Scientist: A lysine sits among valines and a leucine on the strands of our target, human Mucin-6, putting a charge beside a hydrophobic surface. The target sequence is: GHCSLEGGSFVTTFDARPYRFHGTCTYILLQSPQLPEDGALMAVYDKSGVSHSETSLVAVVYLSRQDKIVISQDEVVTNNGEAKWLPYKTRNITVFRQTSTHLQMATSFGLELVVQLRPIFQAYVTVGPQFRGQTRGLCGNFNGDTTDDFTTSMGIAEGTASLFVDSWRAGNCPAALERETDPCS

The starting minibinder, 89 residues long, is: SELRAQAKVAHFTAALMLYEAERAFEAGNFEEAFEDAENAGKHIERAIKLAEKAIKEGDTDPQTEELLKMAEKLAKVVEFFIAKVAEEL

In silico complex, binder last:
């Protein structure tokens, strides 16, 4: 299964459903019981230049109970907040420079991430067949049916990308951050 | 600037640790939530220091000032959440 994150906030799901969105948050790309230690792949989007409506990918994150790997568009690679030299290896994960313009994260659990650094920061997610029908997030559910790829975090199939994408937010966004700085609970 | 890039990643890291702290809190794992929230606080302080240093060293890009403003707001959110978790310990 292949999922891609390409310039201008374009996404193609594991079931080959294309869509575009505009957002400035962290989003869950992929969750699955096949990822160890409650693993999730996430994407960070921010405004691109001075265009008021355009957003682009600025970082990709692999998050689990053991690892918090961040790969930024500025070529900063960290785990648990500490900068790492490539190649970087944990028990199950290897991050290395594939080419002068591409980094790769290879795993023992069937997830592969290729990050294009230049000319545009883009990401390509590959999962093995064991993930079929067992994924959720912006990359869809990998069930061979594009009609339900816009399934929200509450399990509701939406007809629009915007409602679907908004449901997969995984962190504080500029608007949400303003509400959360209010000390009243 | 290189300092701005490092500040952005520290900010993302803090946000991720806060996200995990919130999930741990919802699951009733309050000691884990507290630890993750404290680590989020350390990283957001680092983000603020890096952004401030970038400005002092001549980074005039308005994105750096915006990053500092947002990091200061996130620091307040983390501080509030730490206090909330501490009530459960």
């Amino acid at each position: 299964g292949h999922c891609s994150l390409e310039g201008g906030s374009f996404v193609t799901t594991f079931d080959a459903r294309p869509y575009r969105f505009h957002g400035t948050c962290t989003y869950i790309l992929l969750q699955s019981p096949q990822l160890p230690e409650d693993g999730a792949l996430m994407a960070v989007y921010d405004k691109s230049g001075v265009s008021h409506s355009e957003t682009s990918l600025v970082a990709v994150v692999y998050l689990s109970r053991q690892d918090k790997i961040v790969i930024s568009q500025d070529e900063v690679v960290t785990n648990n907040g500490e900068a790492k030299w490539l190649p970087y290896k944990t028990r199950n994960i290897t991050v290395f420079r594939q080419t002068s313009t591409h980094l790769q994260m290879a795993t023992s659990f069937g997830l592969e991430l290729v990050v294009q650094l230049r000319p545009i920061f883009q990401a390509y997610v590959t999962v093995g067949p064991q993930f079929r029908g067992q994924t959720r997030g912006l990359c869809g559910n990998f069930n061979g049916d594009t009609t339900d790829d816009f399934t929200t975090s509450m399990g509701i199939a939406e007809g629009t990308a915007s409602l679907f994408v908004d449901s997969w937010r995984a962190g504080n966004c500029p608007a949400a951050l303003e509400r959360e700085t209010d000390p009243c609970s | 600037s290189e300092l701005r890039a490092q500040a952005k990643v520290a900010h993302f890291t803090a946000a991720l640790m806060l996200y995990e702290a919130e999930r741990a809190f919802e699951a009733g794992n309050f000691e884990e939530a507290f630890e993750d929230a404290e680590n989020a606080g350390k990283h957001i302080e680092r983000a603020i220091k890096l952004a401030e240093k970038a400005i002092k060293e001549g980074d005039t890009d308005p994105q750096t000032e915006e990053l500092l403003k947002m990091a200061e707001k996130l620091a307040k959110v983390v501080e509030f959440f730490i206090a909330k978790v501490a009530e459960e310990l």

How do they meet?

Colleague: Every structure and every effect on binding here is a computer prediction, with nothing measured. That lysine is target K68, which forms a salt bridge with binder E20 and touches binder M17. The binder's first helix makes most of the contacts: V9 rests on target V70, V76 and T78, F12 on target V44, V58 and A59, L16 on target V61 and L63, and Y19 on target M42, L63 and A170.

Scientist: What happens with E20->D and M70->Q in the binder?

Colleague: That design is inferior to the start by the score. D20 keeps both the salt bridge to target K68 and the contact with target L63. In helix 3, binder residue 70 leaves target P174 and hydrogen bonds to target E178. The shorter acid may reach the lysine less comfortably, but either mutation could be responsible.

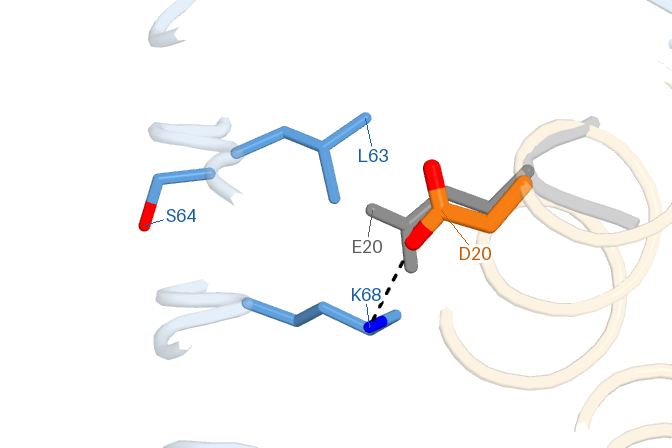
Binder E20->D beside target L63, S64 and K68, with the old side chain gray, the new one orange and target residues blue. Only one of the repeated predictions is pictured each time, with dashes for its possible hydrogen bonds; the text follows the consensus of the predictions, so the two can differ.

Scientist: And L18->Q with E20->L?

Colleague: By the score, it is far inferior. In the start, binder L18 only grazes target N172, while E20 meets target L63 and K68. The mutated binder cannot be placed reliably, so there are no new contacts to interpret. Leucine cannot form a salt bridge, which is a plausible cause, though L18->Q may contribute.

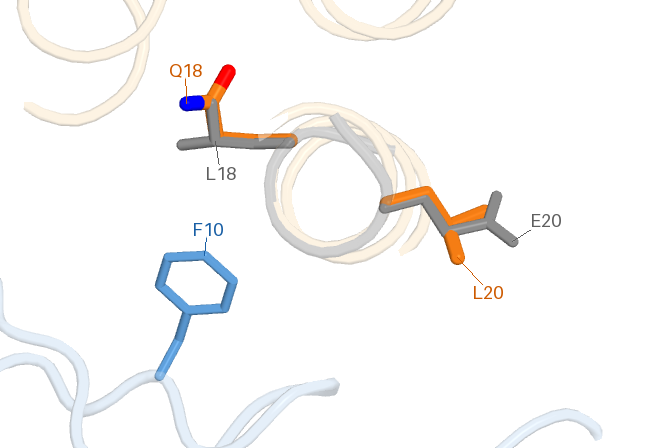
Binder E20->L and L18->Q with target F10, the old binder overlaid on the new pose.

Scientist: What about E20->T together with V77->Y?

Colleague: The pair is inferior by the score, so the start remains the working design. T20 still touches target L63 but has no charge to offer target K68, and Y77 in helix 3 merely brushes target N172. All three replacements are consistent with a preference for glutamate at binder position 20, although each comes with a second mutation.

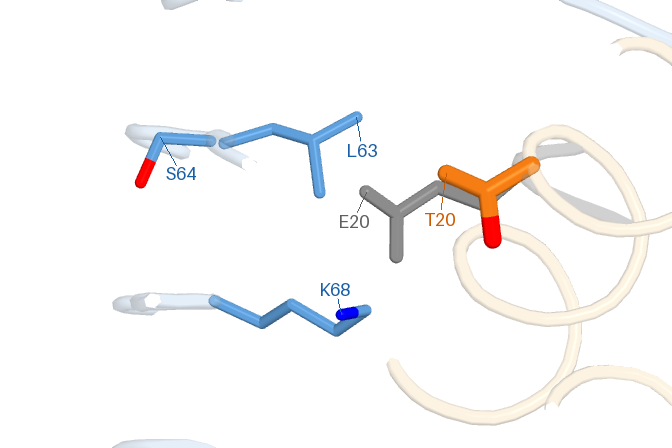
Binder E20->T near target L63, S64 and K68.

Scientist: How do A10->L and M70->K fare?

Colleague: This design is superior by the score and becomes the working design. Binder A10 has no stable contact, whereas L10 reaches target G81 in a loop. Binder K70 trades methionine's contact with target P174 for a salt bridge to target D46. Binder T13 and H43 also pick up target N80. Both the added packing and the charge pair could help, and their shares cannot be separated.

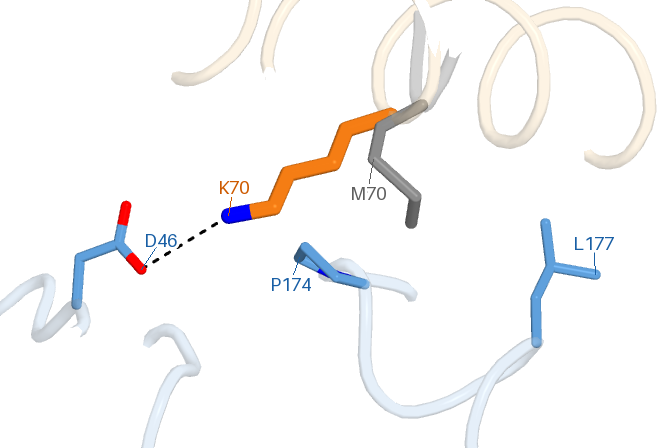
Binder M70->K with target D46, P174 and L177.

Scientist: With those two carried forward, what does Q6->W do?

Colleague: It gives an inferior design by the score. Binder Q6 makes no lasting contact, while W6 lies against target V76 and A83. Elsewhere, binder T13 loses target N80 and binder Y19 loses target L63. Perhaps accommodating the bulky indole disturbs the rest of the helix.

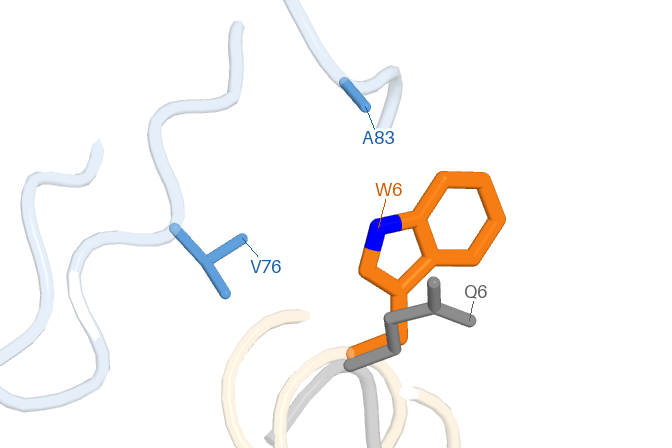
Binder Q6->W beside target V76 and A83.

Scientist: And Q6->L at the same position?

Colleague: The score puts it about level with the working design, so Q6 stays. L6 only skims target V76 and T78. Binder R46 gains a hydrogen bond to the backbone of target G81, but binder K70 loses its bridge to target D46, among other shifts. The gains and losses may cancel.

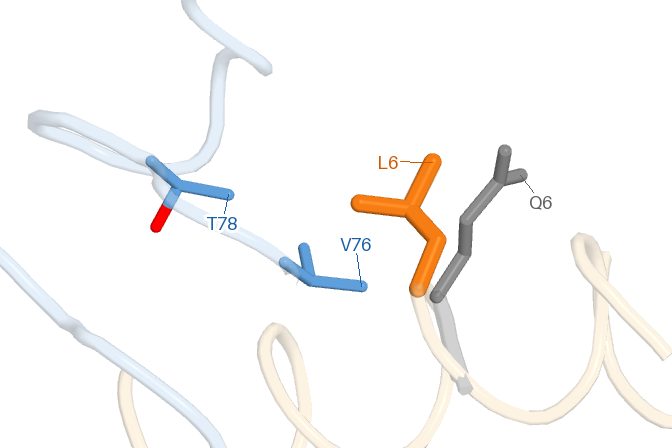
Binder Q6->L beside target V76 and T78.

Scientist: Further along that helix, what comes of Y19->M?

Colleague: The result is far inferior by the score. Binder Y19 covers target M42, L63, A170 and G171, and M19 keeps all of these but L63. The broad, rigid ring probably fills the space between strands and loop better than a flexible chain, though the contact changes look modest for so large a drop.

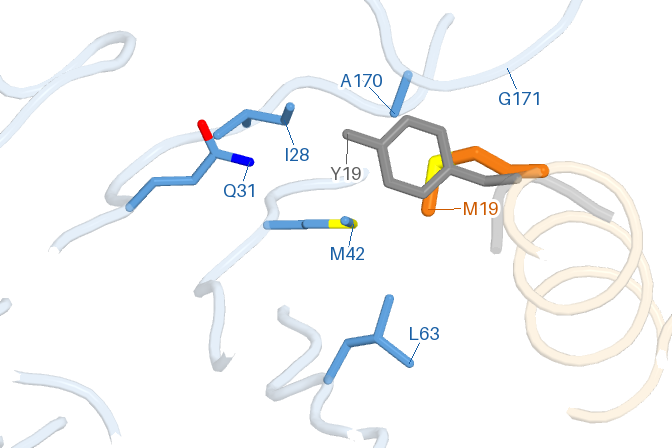
Binder Y19->M among target I28, M42, L63, A170 and G171.

Scientist: How does Q6->F compare?

Colleague: It is superior by the score, and F6 joins the working design. The ring settles against target T78, where glutamine has no regular partner, although binder T13 loses its contact with target N80. My inference is that a single flat ring suits this edge, offering a better shape than leucine without tryptophan's bulk.

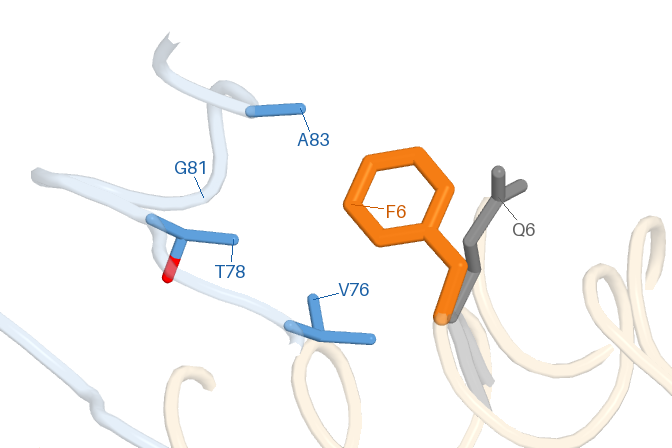
Binder Q6->F with target V76, T78, G81 and A83.

Scientist: What about M17->T?

Colleague: That design is far superior by the score, so T17 is carried forward. Binder M17 simply leans on target K68, whereas T17 hydrogen bonds to it. Binder L16 now touches that lysine too, and the hydrogen bond from binder H43 moves from the backbone of target N80 to its side chain. A small hydroxyl residue seems to satisfy the lysine's charged tip while leaving room for leucine along its carbon chain.

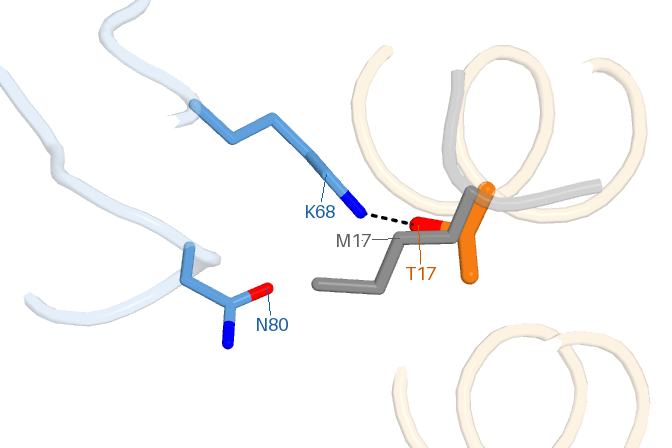
Binder M17->T near target K68 and N80.

Scientist: In helix 2, what is the effect of H43->R?

Colleague: By the score, the design is far inferior. Binder H43 both rests on target N80 and hydrogen bonds to it, while R43 makes only a hydrogen bond to its backbone. Binder L16 and T17 also lose target K68, and F6 loses target T78. The longer arginine may shift how the first helix sits.

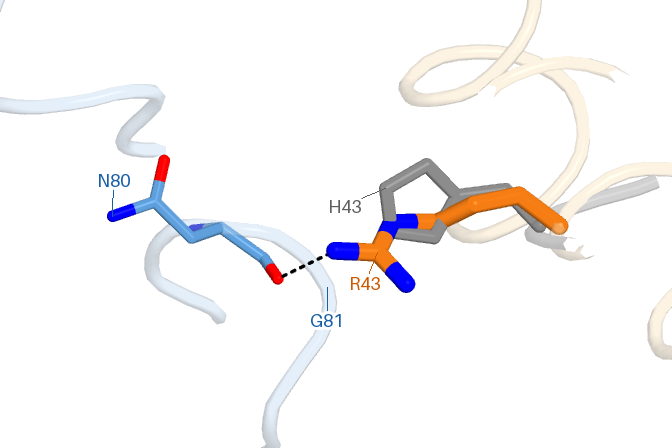
Binder H43->R beside target N80 and G81.

Scientist: And F12->M, in helix 1?

Colleague: This one is superior by the score, and the working design takes on M12. Methionine keeps the contacts with target V44 and A59 and gives up the one with target V58. Contacts alone do not explain the gain, but a flexible chain may fit these small hydrophobic residues more easily than a ring.

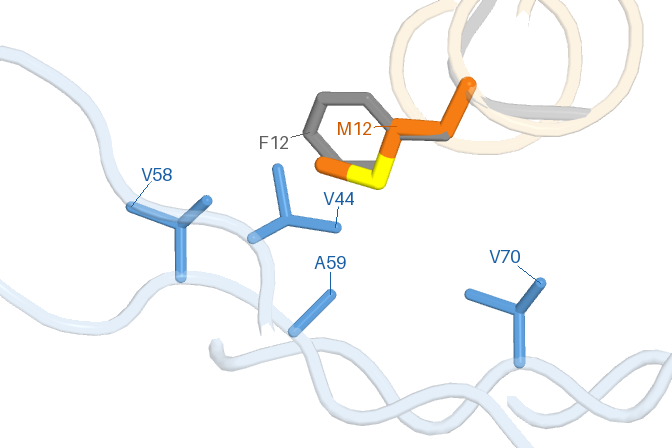
Binder F12->M among target V44, V58, A59 and V70.

Scientist: Where does T13->N rank?

Colleague: It is inferior by the score. In the working design, binder T13 again touches target N80. N13 instead hydrogen bonds to target T78 and the backbone of target G81, while binder H43 loses target N80 and M12 loses target V44. The new bonds apparently fail to repay those losses.

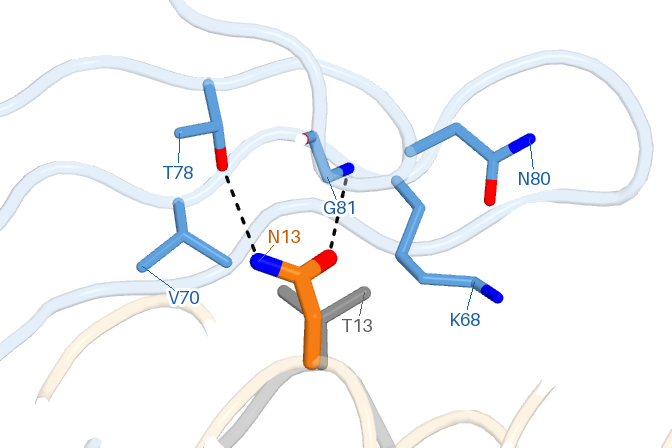
Binder T13->N with target K68, V70, T78, N80 and G81.

Scientist: What does F6->H give?

Colleague: The two are roughly equal by the score, and F6 is retained. By now F6 only lightly touches target V76, T78, G81 and A83. H6 hydrogen bonds to the backbone of target G81, while a few contacts elsewhere drop away, including binder L16 with target K68. The tie fits the idea that a single ring suits this position, polar or not.

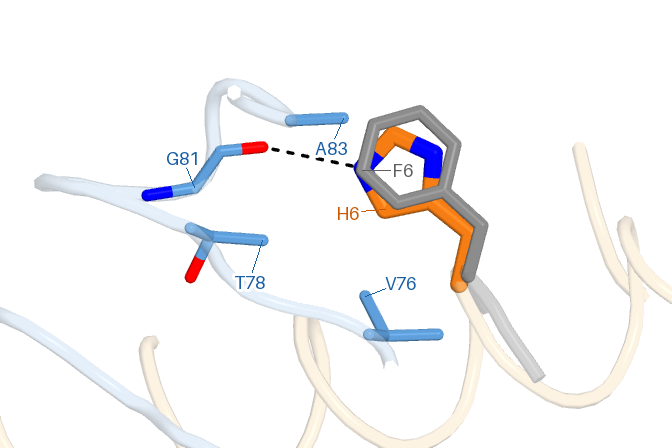
Binder F6->H near target V76, T78, G81 and A83.

Scientist: How about K8->Y combined with T13->Y?

Colleague: The combination is inferior by the score. Binder residue 8 exchanges a salt bridge with target D74 for a hydrogen bond to target D46 and contact with target V58. Y13 spreads across target K68, V70, T78, N80 and G81, adding hydrogen bonds, yet binder L16 and T17 lose target K68. Tyrosine may crowd out useful neighbors, or the missing salt bridge may be the cost.

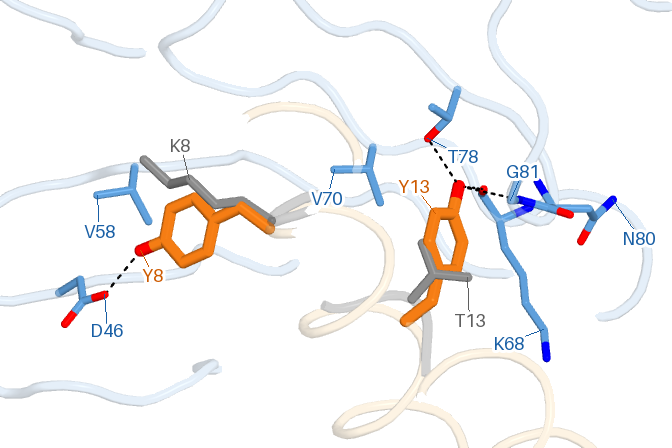
Binder T13->Y and K8->Y with target D46, V58, K68, T78 and N80.

Scientist: Which design is best overall?

Colleague: The one carrying Q6->F, A10->L, F12->M, M17->T and M70->K. It is far superior to the start by the score, and its interface is predicted with confidence. Its sequence is: SELRAFAKVLHMTAALTLYEAERAFEAGNFEEAFEDAENAGKHIERAIKLAEKAIKEGDTDPQTEELLKKAEKLAKVVEFFIAKVAEEL

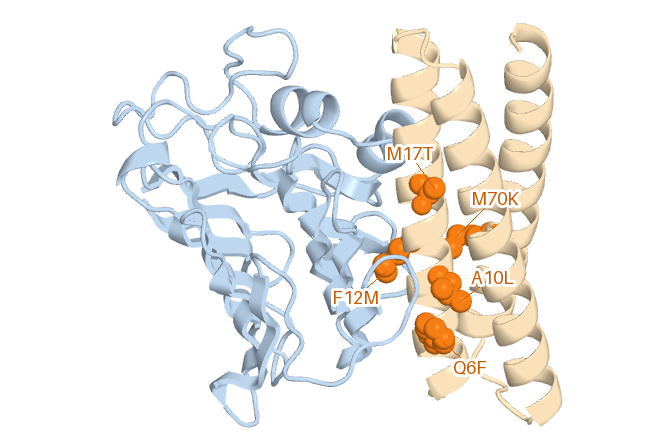
The whole final complex, with the target pale blue, the binder pale orange and side chains that differ from the start as orange spheres.

Scientist: So what does this target want from a binder?

Colleague: The predictions favor a helix that lays hydrophobic side chains along the target's strands: binder V9, a flexible M12, L16 and an aromatic Y19, with a single ring at position 6. They favor meeting target K68 with a small hydroxyl at binder position 17 and a glutamate at 20. Binder L10, T13 and H43 hold the target loop at N80 and G81. Around the rim, binder K8, R46, E66 and K70 pair with target D74, E82, K47 and D46, respectively.

They disfavor tryptophan at binder position 6, methionine at 19, arginine at 43, asparagine and possibly tyrosine at 13, and probably shortening or neutralizing E20. Extra contacts tend not to improve predicted binding when they displace those already made with target K68 and N80.